Tuning a nanobody against a transposase IS200-like domain-containing protein

The target is a transposase IS200-like domain-containing protein from the PVC group.

Target sequence: MNRETLPQRKKLPHEIPPWVQLGTRHFITINCEKRDADILCREPTATALLESATFYEQIGRWYMWLMMIMPDHLHFIATFDLQRGVRPIVRAWKSYQAAKLSINWQSDFFEHRLRNDKEYEEKTHYVRMNPVRKGLVQTTEEWPFVMDRIRMIEQT

Starting nanobody, numbered sequentially along the chain: DVQLVESGGGLVQAGGSLRVSCAASGRTLSNYDMGWFRQAPGKEREFVAAISWSGGSTYYADSVKGRFTISRDSAKNTVYLQMNSLKPEDTAVYYCAAWSDDPDEEGSDTLGINYWGQGTQVTVSS

Backbone model:
Amino acid sequence: MNRETLPQRKKLPHEIPPWVQLGTRHFITINCEKRDADILCREPTATALLESATFYEQIGRWYMWLMMIMPDHLHFIATFDLQRGVRPIVRAWKSYQAAKLSINWQSDFFEHRLRNDKEYEEKTHYVRMNPVRKGLVQTTEEWPFVMDRIRMIEQT
Amino acid sequence: DVQLVESGGGLVQAGGSLRVSCAASGRTLSNYDMGWFRQAPGKEREFVAAISWSGGSTYYADSVKGRFTISRDSAKNTVYLQMNSLKPEDTAVYYCAAWSDDPDEEGSDTLGINYWGQGTQVTVSS
Repeated sequence: MNRETLPQRKKLPHEIPPWVQLGTRHFITINCEKRDADILCREPTATALLESATFYEQIGRWYMWLMMIMPDHLHFIATFDLQRGVRPIVRAWKSYQAAKLSINWQSDFFEHRLRNDKEYEEKTHYVRMNPVRKGLVQTTEEWPFVMDRIRMIEQT
Repeated sequence: DVQLVESGGGLVQAGGSLRVSCAASGRTLSNYDMGWFRQAPGKEREFVAAISWSGGSTYYADSVKGRFTISRDSAKNTVYLQMNSLKPEDTAVYYCAAWSDDPDEEGSDTLGINYWGQGTQVTVSS
């Protein structure tokens, strides 16, 4: 309930599409096969992952609320194109990144539908704080491997 | 071996209209989504529009919504971009692109685009 009308109407160059407003949010975690190593937070890998995520949004595969890239995994919260489905979209995206960036992902991934605004807020906080909680930075603003829609909306 | 060839670029006055086309040769791209990117001098290439392989879904950058329309003719293996109400800031080289949802397709770049055209110049004079 807290979020029905927030934070989407701050300014006008970018609007949230109607299909996103009617859709549900999903929390996704994708792990590298090798843990405890820096696979993803390296250039050009981190930049390429974020650019690919932007492209998937541009072509309507998902609408990205938050993507956080950690050294050996990533989390994201997105609303998905329901005709294609969550799992086929994520599998295709993983496969492209594995092929082009030589990333060895675990074969499956975690997916959880966020049922209400409270779950969304809790997961958003959890994801934003990950680099701080892991001791990689002191503040969330210091972590560059992130795409955060809500912070972008709030700043305008 | 697939080749994307754009055509229909040119000079047009602001407020005018232009249609660019992209034909695929080599083999049919019936399972490929297609779209348009553009690059103005000194700027990064940016997304313009996309259409699904079935033609049922279309997508547009905010800067062109309401002015540009993407369409495709699967029988001719061709995608079109109708550009209306053109502005000087629409001046760019327009590139056709094609991509597949099939994760087994190779040759994609990090965006997942399998084929790029060579581009066609669109110039909008004020």

All structures and binding outcomes here are computed predictions, and none comes from an experiment.

1. Is the Y59S/W99R variant worth pursuing for binding? Result: No, it is predicted to bind far worse than the starting design, which remains the baseline. In that design, the binder's Tyr59, in CDR2, rests against target Ile59 and Gly60, while its Trp99, in CDR3, lies against target Phe55 and Ile59. The variant has no reliable modelled pose, so its new contacts are unknown. Serine removes one aromatic ring and arginine replaces the other with a charged group, which probably suits this nonpolar patch poorly.

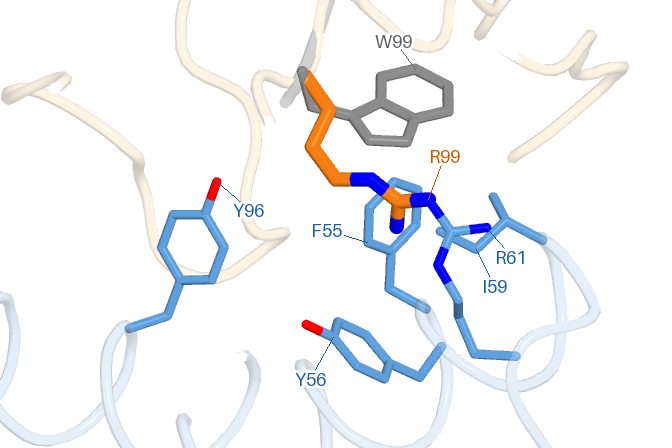
W99R is overlaid on the earlier design's pose near target Phe55, Ile59 and Arg61, with the old side chain gray, the new one orange and target residues blue. In every panel, a dashed line is a polar contact in that particular model; the text follows the consensus of the predictions, so the two can differ.

2. Does Y59M/E105V damage the interface? Result: Yes, predicted binding suffers greatly, and the baseline stays. Methionine keeps binder position 59 hydrophobic but offers target Ile59 and Gly60 a flexible chain in place of a flat ring. The binder's Glu105, in CDR3, only grazes target Tyr96, though a branched, uncharged valine could alter the loop's shape. The variant cannot be placed on the target with confidence, and either mutation could be responsible.

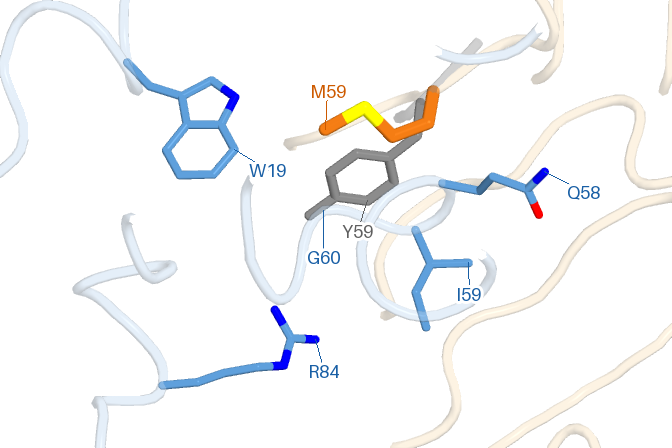
Y59M is shown with target Gln58, Ile59, Gly60 and Arg84.

3. Does S100W/D102H make the binder less effective at binding the target? Result: Yes, it is predicted to be less effective, and neither mutation is kept. In the baseline's CDR3, Ser100 makes a backbone hydrogen bond to target Tyr96, and Asp102 brushes the same residue. A backbone bond needs no particular side chain, but it does need the loop to sit in place, and a bulky tryptophan might shift it. With no dependable pose for the variant, this cannot be separated from the effect of histidine replacing a negative charge.

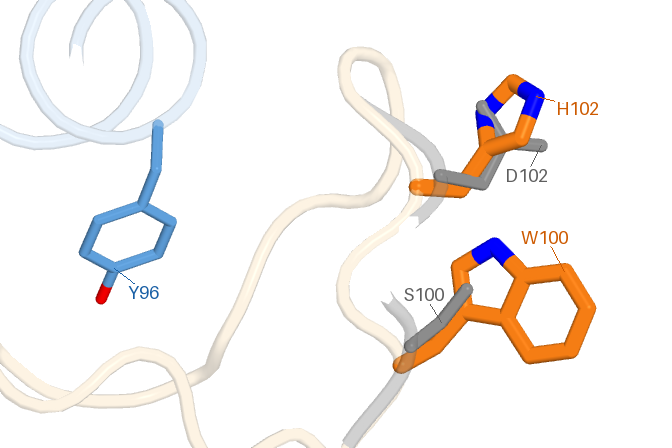
S100W/D102H is shown with target Tyr96.

4. What happens to binding if we go with G107P/D109V? Result: Predicted binding gets much weaker, so the baseline is unchanged. The binder's Gly107 and Asp109, both in CDR3, make only glancing contact with target Lys100, and the variant's placement is uncertain, so contacts do not explain a loss this large. Loop shape may matter, since proline restricts a backbone that glycine leaves free. Valine also removes a negative charge near the lysine.

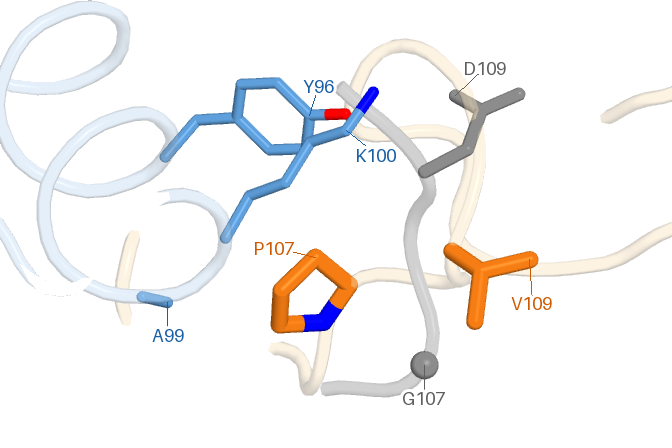
G107P/D109V is shown with target Tyr96, Ala99 and Lys100.

5. How does Y59N/G112D affect the thermodynamic favorability of binding? Result: It is predicted to go down sharply, and the variant is set aside. Asparagine is shorter and more polar than the binder's Tyr59, so it probably covers target Ile59 and Gly60 less well. In CDR3, Gly112 is only just in reach of target Tyr96, and aspartate adds bulk and charge where there was no side chain. No trustworthy pose emerges to show which matters more.

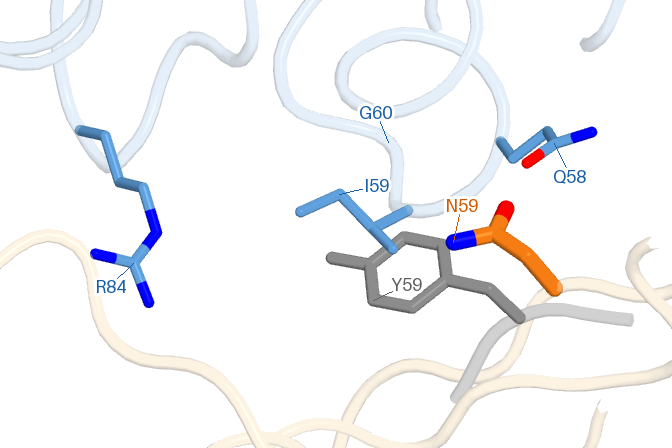
Y59N is shown with target Gln58, Ile59, Gly60 and Arg84.

6. Is the T110G/L111Y variant a gain or a loss for binding? Result: Seemingly a large loss in predicted binding, which leaves the baseline as it is. In the binder's CDR3, Thr110 sits against target Ala48 and Leu101, and Leu111 against target Glu51 and Phe55, all on helices. Glycine removes the side chain at 110, while tyrosine asks the space at 111 to take a longer, rigid group. A gap beside a crowded spot is plausible, but the new contacts cannot be modelled reliably.

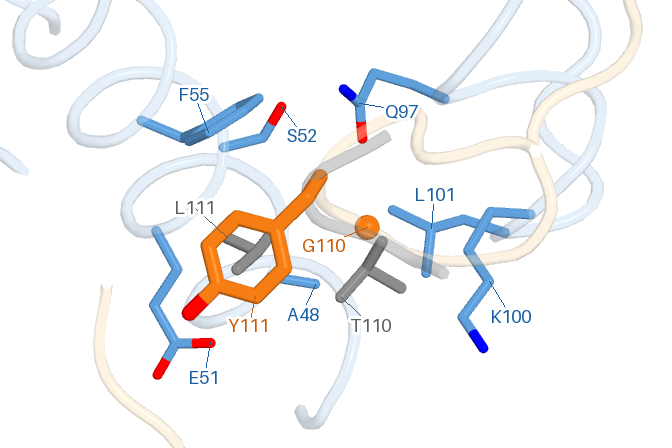
T110G/L111Y is shown with target Ala48, Glu51, Phe55 and Leu101.

7. Is the Y59I/L111F variant worth pursuing for binding? Result: No, it is predicted to bind far worse, and it is dropped. The binder's Tyr59 meets target Ile59 and Gly60, and its Leu111 meets target Glu51 and Phe55. Both replacements are hydrophobic, yet the variant finds no convincing pose. This suggests that nonpolar character is not enough, and that shape matters at one or both positions.

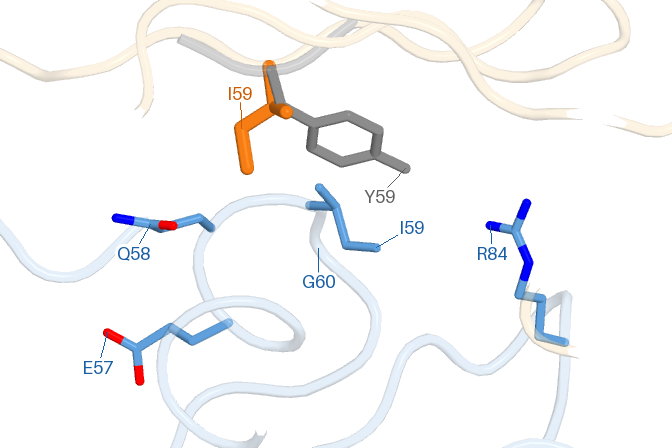
Y59I is overlaid on the earlier design's pose near target Gln58, Ile59 and Gly60.

8. Does G107A/T110F damage the interface? Result: No, predicted binding benefits greatly, and this variant becomes the baseline. Where the binder's Gly107 only skimmed target Lys100, Ala107 makes a backbone hydrogen bond to it and rests against target Tyr96. The binder's Phe110 keeps threonine's contacts with target Ala48 and Leu101, reaches Glu51, Ser52 and Lys100, and forms backbone hydrogen bonds to Ser52 and Gln97. CDR3 appears to settle more closely against the helices, with a small methyl group at one position and a broad ring at the other. Both positions gain contacts, so neither mutation can take sole credit.

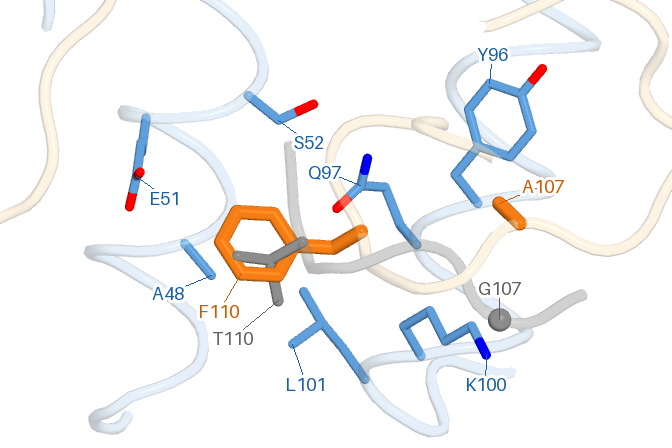
G107A/T110F is shown with target Ala48, Ser52, Tyr96, Gln97, Lys100 and Leu101.

9. Does D33Q/Y59S make the binder less effective at binding the target? Result: Yes, it is predicted to be far less effective than the new baseline, which stands. The binder's Asp33, in CDR1, forms salt bridges with target Arg61 and Arg84, both in loops. Neutral glutamine can form hydrogen bonds but cannot supply that charge pairing. Serine at binder position 59 also removes the ring that meets target Ile59 and Gly60. Either loss could explain the outcome, and the variant's own contacts are unresolved.

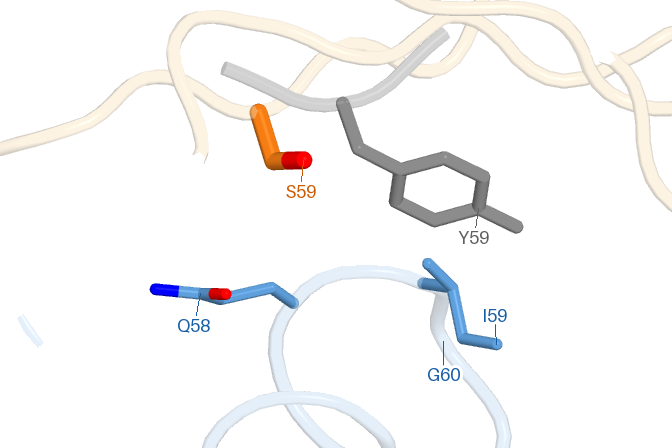
Y59S is shown with target Gln58, Ile59 and Gly60.

10. What happens to binding if we go with Y59N/W99Y? Result: Predicted binding gets much weaker, and both mutations are discarded. The binder's Asn59 still touches target Ile59 but loses tyrosine's contact with Gly60. Its Tyr99 meets target Phe55 and Ile59 as tryptophan did, though with a smaller ring system. Elsewhere, binder Phe47 parts from target Phe55 and binder Phe110 from target Leu101, while binder Ser100 gains a backbone hydrogen bond to target Tyr96. The smaller side chains may loosen packing across the interface by more than that bond repays.

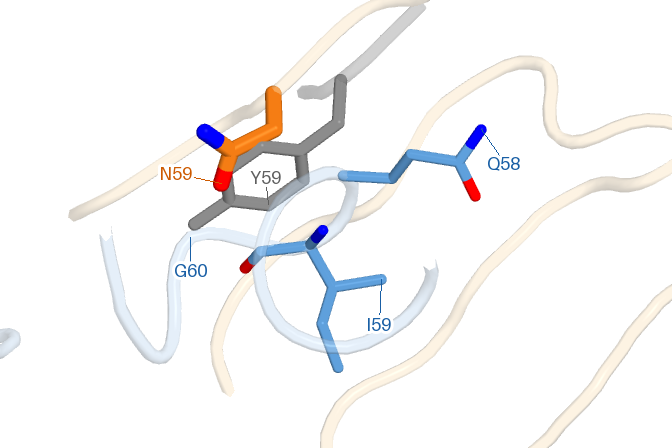
Y59N is shown with target Gln58, Ile59 and Gly60.

11. How does W99F/A107D affect the thermodynamic favorability of binding? Result: It goes down steeply in the prediction, so the baseline holds. Phenylalanine keeps binder position 99 aromatic but has less surface than tryptophan to offer target Phe55 and Ile59. Aspartate at binder position 107 might seem a good partner for target Lys100, to which Ala107 makes a backbone hydrogen bond, but it also replaces the methyl group beside target Tyr96 with a charge that is costly to bury. These remain possibilities, since the variant has no well-defined pose.

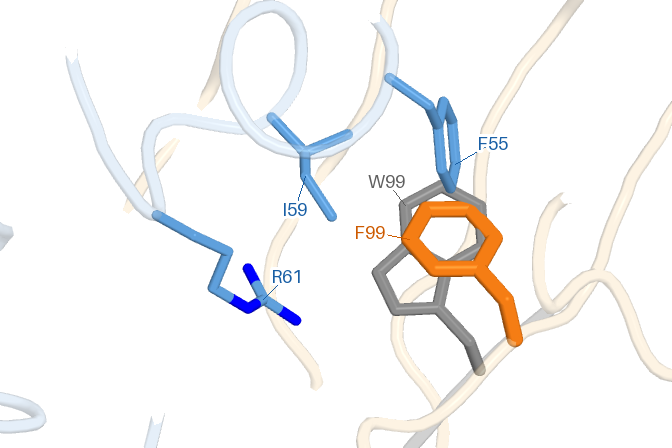
W99F is shown with target Phe55, Ile59 and Arg61.

12. Is the W53D/F110N variant a gain or a loss for binding? Result: Seemingly a gain in predicted binding, and both mutations join Ala107 in the baseline. The binder's Asn110 gives up phenylalanine's packing against target Ala48, Glu51 and Ser52, but stays against Lys100 and Leu101 and keeps the backbone hydrogen bonds to Ser52 and Gln97. Its amide adds hydrogen bonds to target Gln97 and the backbone of Ala48, suggesting that this site rewards a compact group able to both donate and accept them. Binder position 53, in CDR2, has no lasting target contact as either tryptophan or aspartate. The contacts therefore point toward Asn110, but an indirect contribution from W53D cannot be excluded.

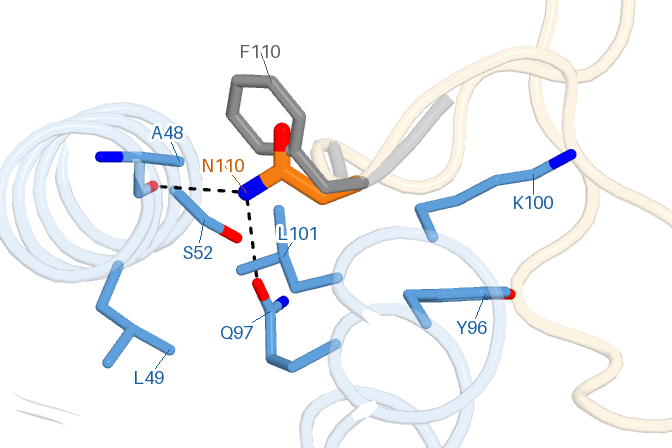
F110N is shown with target Ala48, Ser52, Gln97, Lys100 and Leu101.

13. Is the N110Y/G112F variant worth pursuing for binding? Result: No, it is predicted to bind far worse, and the baseline keeps Asn110 and Gly112. Tyrosine removes the binder amide that bonds to target Ala48 and Gln97, while phenylalanine puts a large ring where glycine lightly touched target Tyr96. The variant cannot be positioned reliably. Since Phe110 is accommodated in variant 8, a ring at 110 is an incomplete explanation, and the added hydroxyl or crowding at 112 may contribute.

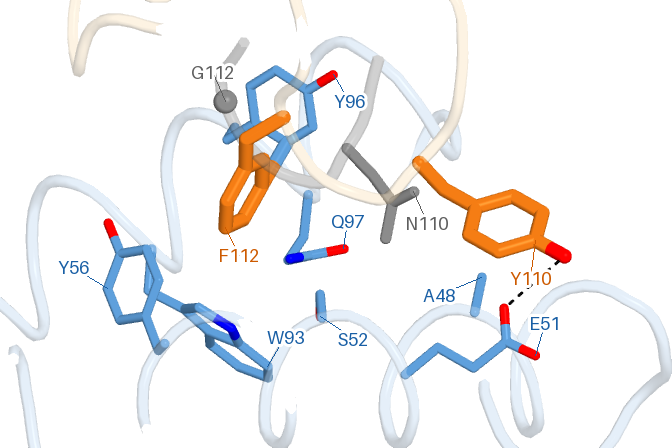
N110Y/G112F is shown with target Ala48, Ser52, Tyr56, Trp93, Tyr96 and Gln97.

14. Does D109E/N110W damage the interface? Result: Yes, predicted binding suffers badly, and neither mutation is carried forward. The binder's Asp109 grazes target Tyr96 and Lys100, and Glu109 grazes only Lys100. Its Trp110 lies against target Ala48, Lys100 and Leu101, keeps the backbone hydrogen bonds to Ser52 and Gln97, and adds a hydrogen bond to Glu51. Asparagine's side-chain bonds to Ala48 and Gln97 are gone, and fitting so large a ring may strain the loop. The contacts alone do not account for the size of the loss.

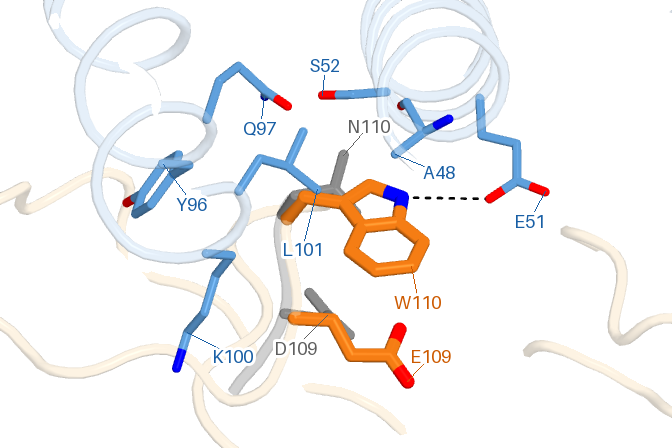
D109E/N110W is shown with target Ala48, Glu51, Ser52, Gln97, Lys100 and Leu101.

15. Does A107L/N110P make the binder less effective at binding the target? Result: Yes, it is predicted to be far less effective, and the baseline is retained. Leucine may be too large for the place that binder Ala107 occupies beside target Tyr96 and Lys100. Proline at binder position 110 lacks both asparagine's side-chain amide and a backbone NH, so it could disrupt the hydrogen bonding to target Ala48, Ser52 and Gln97. No credible pose is available to check either idea.

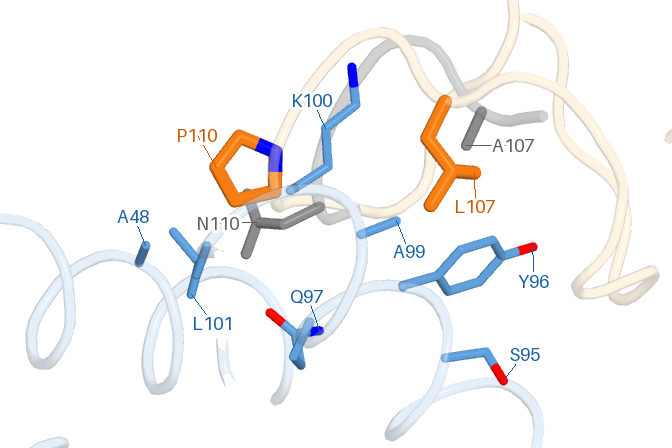
A107L/N110P is shown with target Ala48, Tyr96, Gln97, Lys100 and Leu101.

The best design overall is variant 12, which carries W53D/G107A/T110N relative to the start. It is predicted to bind far better than the starting nanobody, and its interface is modelled with confidence.

Final sequence: DVQLVESGGGLVQAGGSLRVSCAASGRTLSNYDMGWFRQAPGKEREFVAAISDSGGSTYYADSVKGRFTISRDSAKNTVYLQMNSLKPEDTAVYYCAAWSDDPDEEASDNLGINYWGQGTQVTVSS

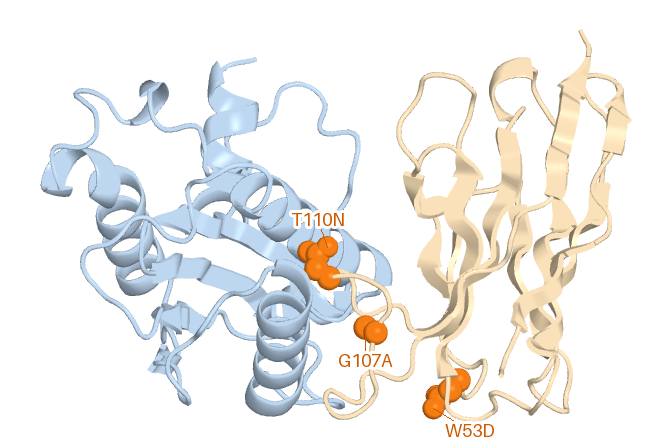
The whole final complex is shown with the target pale blue, the binder pale orange and the side chains changed by W53D/G107A/T110N as orange spheres.

The predictions favor a binder that covers target Phe55 and Ile59 with aromatic and aliphatic side chains. In the final design, framework Phe37 and Phe47 join CDR3 Trp99, Leu111 and Ile113 around target Phe55, while binder Phe47, Tyr59 and Trp99 meet target Ile59. Acidic side chains at binder positions 33 and 101 complement this packing through salt bridges to target Arg61 and Arg84, and binder Pro103 rests on target Ala92.

Further along CDR3, the predictions favor a small alanine at 107, against target Tyr96, and an asparagine at 110 that hydrogen bonds to target Ala48, Ser52 and Gln97. Phenylalanine also fits at 110, through broader packing. The binder's Asp53 comes along with Asn110 but has no evident role at the interface.

The predictions argue against replacing binder Tyr59, Trp99 or Leu111, even with the similar side chains tried, and against neutralizing Asp33. They also disfavor variants with proline, aspartate or leucine at 107, with glycine, proline, tyrosine or tryptophan at 110, with aspartate or phenylalanine at 112, or with S100W/D102H. Because every mutation is tested alongside another, these cautions are firmest where losses recur with different partners, as at Tyr59 and Trp99.